# Reading a minibinder's interface with a UBC core domain protein

The starting design is a helical minibinder that lays its first helix along a helix of the target, while its third helix reaches a neighboring loop. The target is a UBC core domain-containing protein from Eutrema salsugineum. All structures and binding outcomes here are computed, not measured.

Target: MAAARLRQVEYSSLVDPILKKSIWSATVSGKILPVPDPDDICIPAEVRDLNIMPPKAKRPSGRPTTKRKLSAGEYPQKKLITAKVTYFLNMYSAKVISLQLKEVERKNSPCFSTGPVGEDLYHWEAIITGPKGSPYENGVFKVDIHFPLDYPFAPPRVMFKTKVYHPNVNTYGNIFLKMLNPTHFRTNNSINDVLTEIHQMFTAPQIGEGHFFVEEIARIYVEDRAAFETTALAWTVEHAGGS

Starting binder: MSYQEIIFEHKDEMLPDPKELKRLIQELLEEYRKDPGSRRFKSSEYERLKRIAEDLEEIIEELENNQ

Predicted structure:
Amino acid sequence: MAAARLRQVEYSSLVDPILKKSIWSATVSGKILPVPDPDDICIPAEVRDLNIMPPKAKRPSGRPTTKRKLSAGEYPQKKLITAKVTYFLNMYSAKVISLQLKEVERKNSPCFSTGPVGEDLYHWEAIITGPKGSPYENGVFKVDIHFPLDYPFAPPRVMFKTKVYHPNVNTYGNIFLKMLNPTHFRTNNSINDVLTEIHQMFTAPQIGEGHFFVEEIARIYVEDRAAFETTALAWTVEHAGGS
Amino acid sequence: MSYQEIIFEHKDEMLPDPKELKRLIQELLEEYRKDPGSRRFKSSEYERLKRIAEDLEEIIEELENNQ
């Protein structure tokens, strides 16, 4: 079903880069951008021209005569390749993010909701509900999500906006999960997987060997669970008051 | 849905071919290696691109193994 629906999207409209310049600019700048449709994806003229233009075909014979510094021809070659890589990484990123939005909508998890803030495809907000039977129960926890321009080759930056008393969350809302660590993040982790793991984190703190955590909170969690749960509940009532 | 699953389910769409993207990145990495300043002080951009190329290689191998 999902593959058949996605195949209905047409690829043939990529030849009009002017019509889609605003999408490209907004994507590169991190501004709000509608979910791109394959028909709306375009290749900027400078990238298309690189595929047609010979790479400094006269470079060996057209070498700058004035200085051994990189000539305009040599310098534009590196800049053009950089722009092409940047463009394709951003296209990849935007399409992956768009498809992951469709995934979260299709799966419709009861544990969280998420989506772009306004029209900014690269900035999402999530609402995670505290697990039932935990001190976080009935809590409404806001999470801020920023995708890098090279997503999914780098993890999203995910931070709690709601204050949380938990061993894997610091006072700034930074989340210490192995999955979100740049050295451990895998390209096959979707944002749905990330939010699912954050929800599971509430009742399964990652405080074992090889994990990062807030030491004082982790100590209380291990040594005085009742005090931990009392504080976590108090913070939930005070800061996540959607009960 | 993983990135690899997304690529597999949408291989007919206008996503950059992982092989072509890897080739472009390798071409850019070669330009970095030609620049003496880059060699003297390893850039975080060079290492980032190198990692992306490695990730793309894994994706390509996975796609080829699932044919």

The binder's first helix covers a largely hydrophobic stripe of the target: I81, V85, F88, L89, Y92 and L99. Its third helix rests on target F153 and forms salt bridges with target D150 and R186. Each trial edits the template, the best design so far.

## 1. L28→Q

Is the binder predicted to be worse after L28→Q? No, it binds about the same. The first-helix leucine lies against target I81, T82 and V85. Glutamine gives up V85 but hydrogen-bonds to T82, which may offset the lost packing. The template stays.

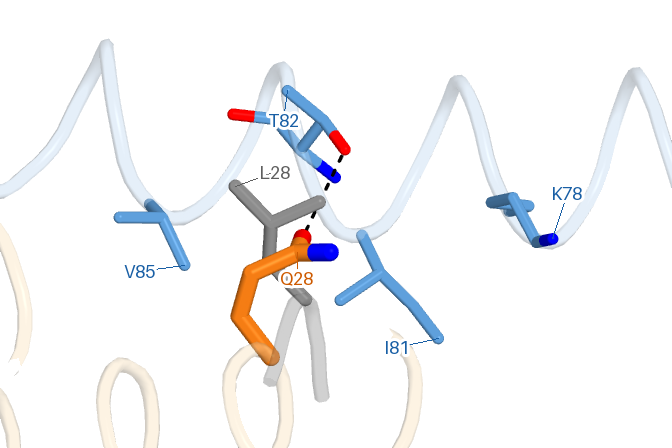
L28→Q beside target I81, T82 and V85, with the old side chain gray, the new one orange and target residues blue. Here and below, any dashes link polar atoms that lie close in one sampled model; the text follows the consensus of the predictions, so the two can differ.

## 2. E13→D

How does E13→D rate for predicted binding? Neutral, most likely. The shorter acid loses the first helix's salt bridge to target K95, and in a shifted pose its backbone hydrogen-bonds to target S22. The bridge seems replaceable, and the edit is not kept.

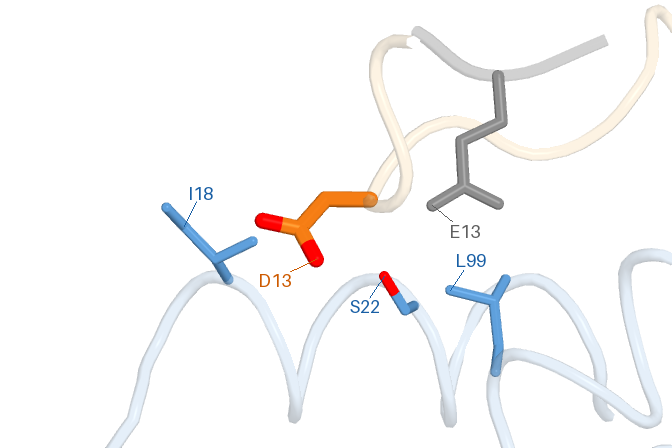
E13→D near target I18, S22 and L99.

## 3. M14→L + E31→I + N66→L

Is M14→L + E31→I + N66→L harmful or helpful in the model? Helpful, apparently. On the first helix, M14 only grazes target M91, whereas leucine settles against Y92 and K95. I31 keeps the contact with target K78 and adds I81. Position 66, near the binder's end, makes no lasting contact either way.

Added hydrophobic contact is a plausible cause, though no edit is tested alone. The pose also shifts, bringing binder Y3 against target Q100 and S190. All three edits enter the template.

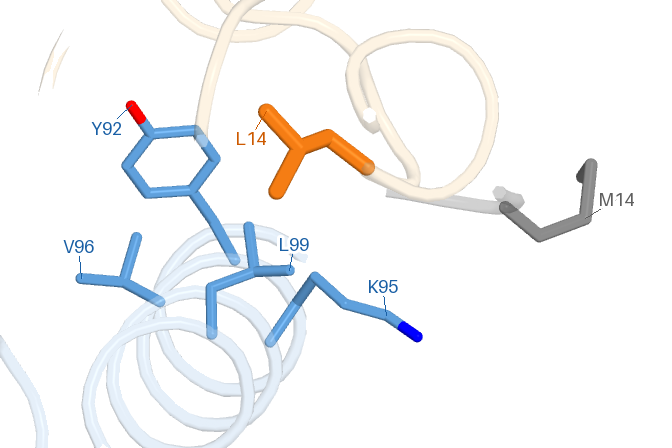
M14→L among target Y92, K95, V96 and L99.

## 4. H10→M + D35→W

Is the H10→M + D35→W variant expected to be a poorer binder than the template? Yes, a poorer binder. Methionine loses the histidine's hold on target L99, and binder Y3 slips off target Q100 and S190. The loop tryptophan reaches beyond target Y75 to L70 and K78, but that apparently cannot compensate. Neither edit is kept.

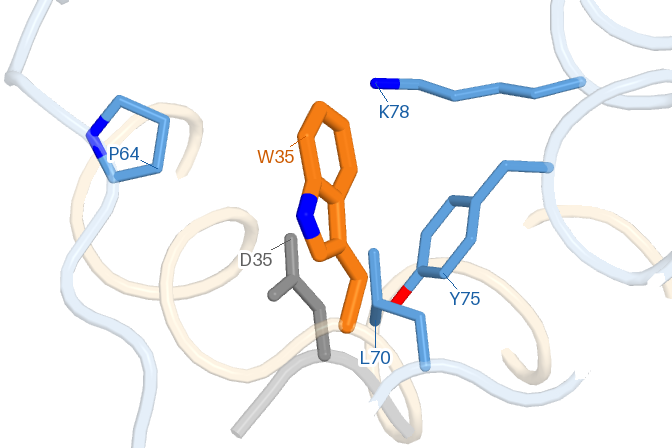
D35→W near target L70, Y75 and K78.

## 5. P36→W + I52→L + L56→T

Does P36→W + I52→L + L56→T enhance, reduce or preserve predicted affinity? It reduces it. W36, in the loop, finds no stable partner, and L52 retains target L89 and F153. Also on the third helix, the small, polar T56 nearly loses F153. Uncovering that ring may be the cost, though binder L21 also leaves target L89 and Y92. The template stands.

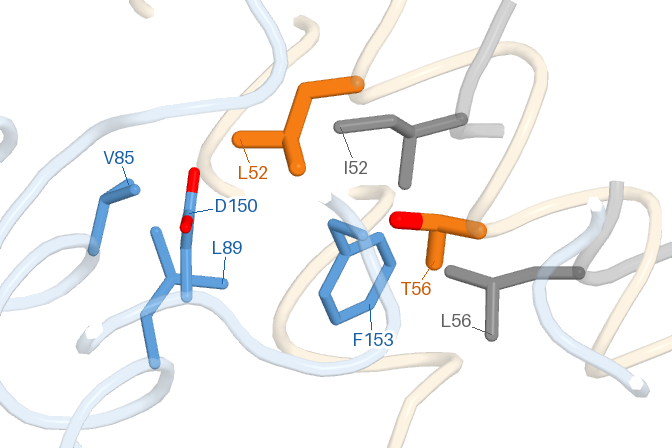
I52→L + L56→T near target L89 and F153.

## 6. E27→D + L56→I + E62→M

Is the binder predicted to bind better with E27→D + L56→I + E62→M? No, far worse. The shortened D27 scarcely reaches target I81, I56 still meets F153, and M62 trades a faint contact with N188 for V96. The binder adopts a different pose altogether, which these local changes do not readily explain. All three are dropped.

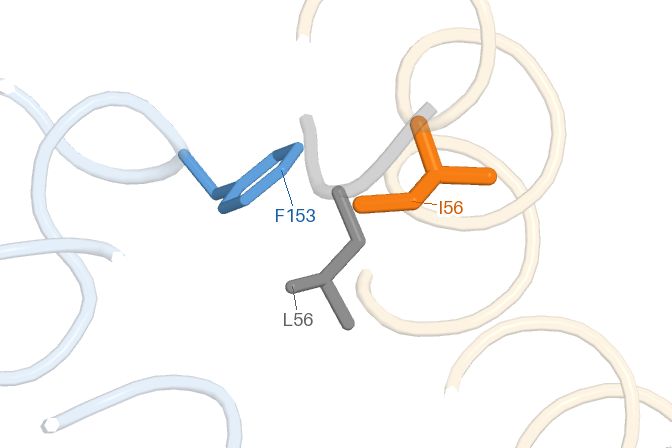
L56→I beside target F153.

## 7. L14→I + D35→V + R51→L

Is the binder worse in the model after L14→I + D35→V + R51→L? Yes, it binds worse. I14 still meets target Y92 and K95, V35 still meets Y75, and position 51 stays off the interface. The contacts offer no explanation, although isoleucine suits a helix less well than leucine. The template is unchanged.

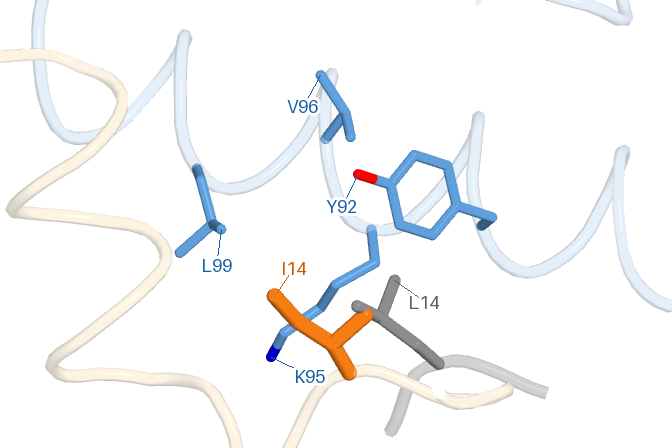
L14→I among target Y92, K95, V96 and L99.

## 8. Q4→E + E27→R + I52→M

How does Q4→E + E27→R + I52→M rate for computed binding? Harmful, most likely. R27 and M52 keep their predecessors' partners, but E4, lacking an amide donor, loses the hydrogen bond to the backbone of target N188. Binder Y3 also leaves target Q100 and S190, so a loosened start to the first helix may be responsible. None is kept.

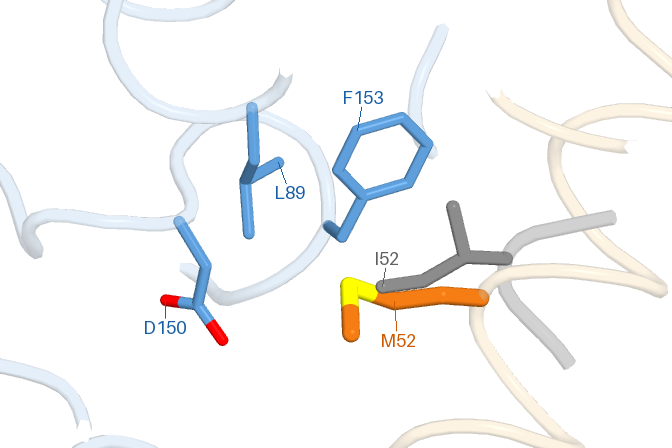
I52→M near target L89, D150 and F153.

## 9. L21→I

Is L21→I predicted to be harmful or helpful? Neither, apparently. Both isomers sit mid-helix against target F88, L89 and Y92, suggesting that this hydrophobic patch accepts either shape. The template keeps its leucine.

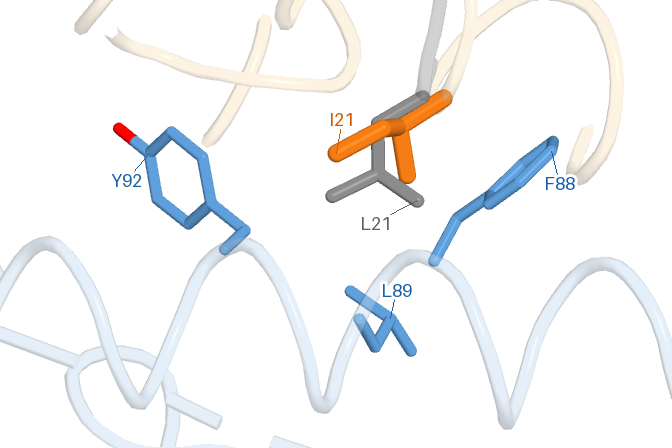
L21→I against target F88, L89 and Y92.

## 10. Y3→W + I25→Y

Is Y3→W + I25→Y modelled as a poorer binder than the template? Yes, a poorer one. Tryptophan spreads onto target V96, L99, E103 and N188 but loses the tyrosine's hydrogen bond to Q100. Y25 stays on target V85. Meanwhile, binder L14 leaves target Y92 and binder I52 leaves target L89. A bulkier ring can touch more without improving the design, and both edits are discarded.

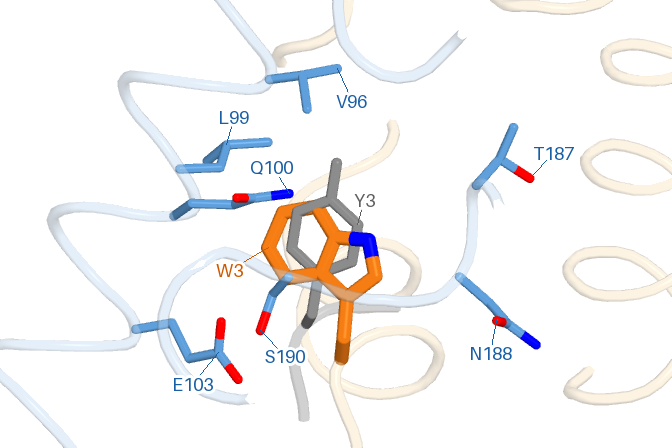
Y3→W among target V96, L99, Q100, E103 and N188.

## 11. R48→A + E58→K

Is R48→A + E58→K affinity-enhancing, affinity-reducing or neutral in the prediction? Affinity-reducing. Alanine removes the third helix's salt bridge to target D150, while position 58 has no persistent partner before or after. The lost bridge is the likelier cause, though the charge reversal could contribute. The template stays.

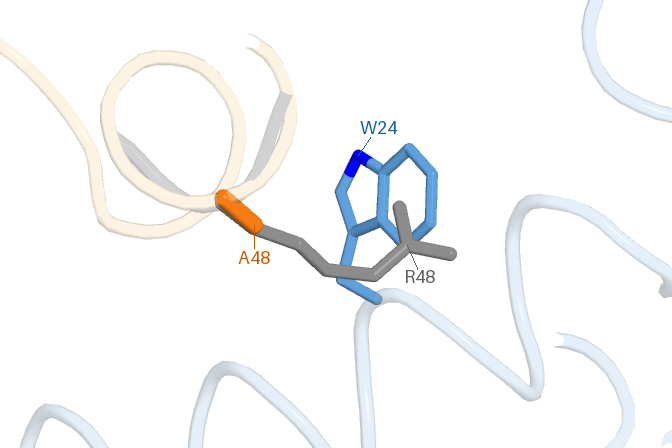
R48→A, shown with target W24.

## 12. P18→N

Is the binder expected to bind better with P18→N? Yes, better. Proline simply rests against target Y92, while asparagine keeps that contact and adds a hydrogen bond to the tyrosine. Removing proline may also relax the first helix. As the pose shifts, binder E9 pairs with target R106 and the backbone of binder Y3 bonds to target E103, though some packing is lost elsewhere. N18 joins the template.

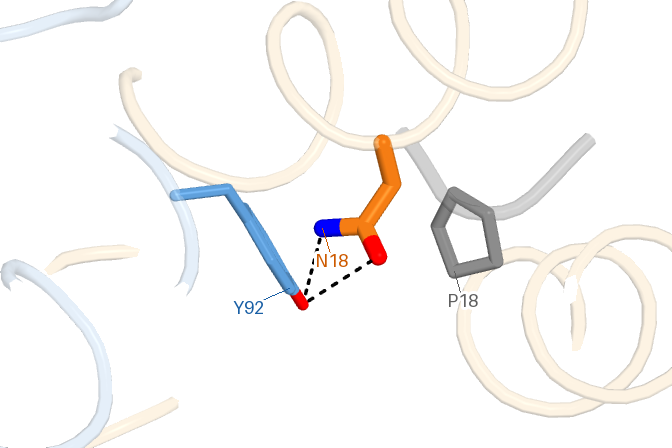
P18→N beside target Y92.

## 13. E20→D

Is the binder predicted to be worse after E20→D? No, about the same. This first-helix glutamate leans on target F88, which the shorter aspartate no longer holds. An acid probably gains little from that ring anyway. The edit is not kept.

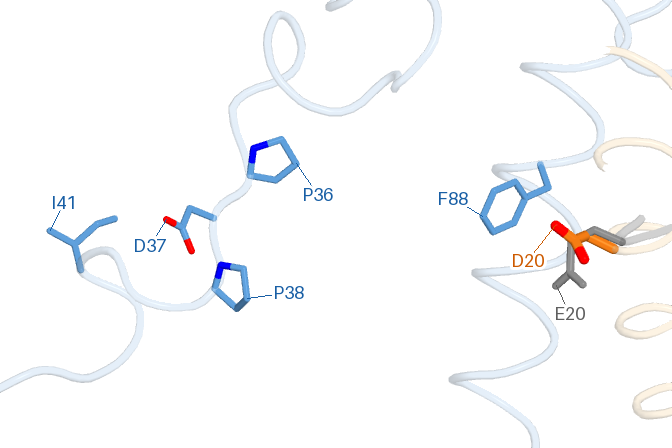
E20→D near target P38, I41 and F88.

## 14. E9→M

How does E9→M rate for modelled binding? Neutral, most likely. Methionine gives up the salt bridge and only brushes target R106, so this charge pair near the helix's start seems to add little. The template keeps E9.

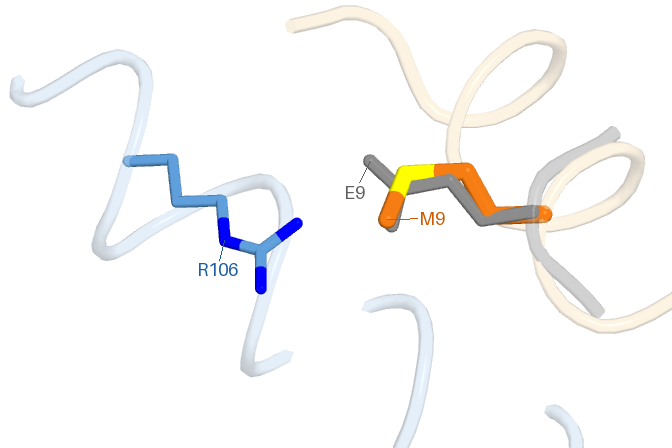
E9→M beside target R106.

## 15. E20→L + L21→I

Is E20→L + L21→I harmful or helpful to predicted binding? Helpful, apparently. L20 offers target F88 a nonpolar partner in place of an acid, and I21 retains F88, L89 and Y92. Binder L14 regains target Y92 and binder I52 regains target L89, while binder E27 and L28 lose some packing. L21→I alone was neutral on an earlier template, which points toward L20, but the edits may cooperate. Both are kept.

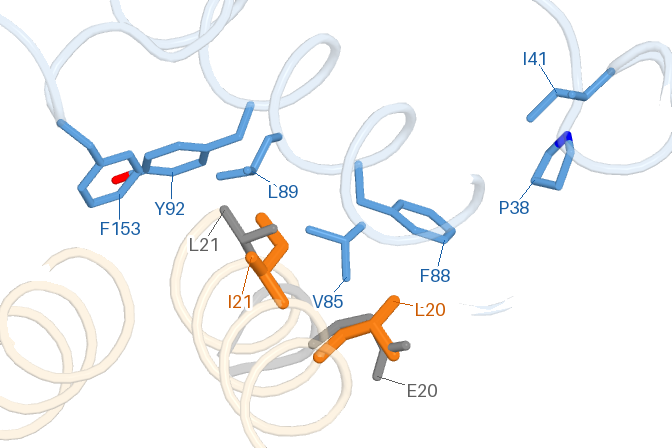
E20→L + L21→I near target F88, L89 and Y92.

## What this target wants

The best design carries M14→L + P18→N + E20→L + L21→I + E31→I + N66→L. It is predicted to bind far better than the start, with a confidently modelled interface.

Final binder: MSYQEIIFEHKDELLPDNKLIKRLIQELLEIYRKDPGSRRFKSSEYERLKRIAEDLEEIIEELENLQ

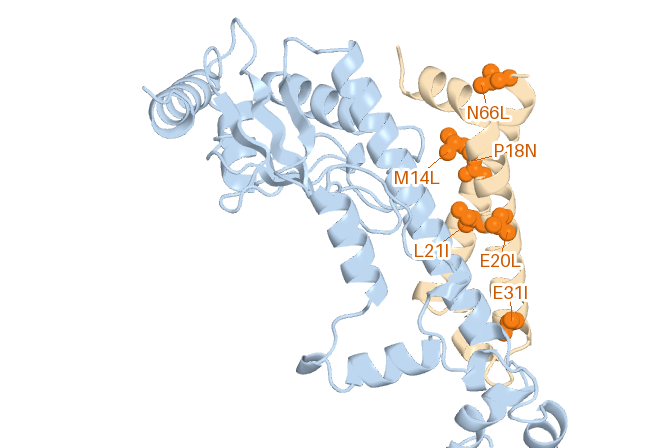
The final complex, with the target pale blue, the binder pale orange and side chains that differ from the start as orange spheres.

The predictions favor aliphatic side chains at binder positions 14, 20 and 21, around target F88, L89 and Y92, with asparagine at 18 hydrogen-bonding to Y92. The first helix's ends are held by binder Y3 near target Q100, binder H10 on target L99, and binder I31 near target K78. On the third helix, the favored design keeps I52 and L56 against target F153, and R48 paired with target D150.

The salt bridges from binder E9 and E13 each appear dispensable, and position 28 tolerates glutamine. The predictions discourage bulkier rings at 3 and 25, a small polar residue at 56, and losing the polar contacts at 4 and 48, although each of these warnings comes from edits made in combination.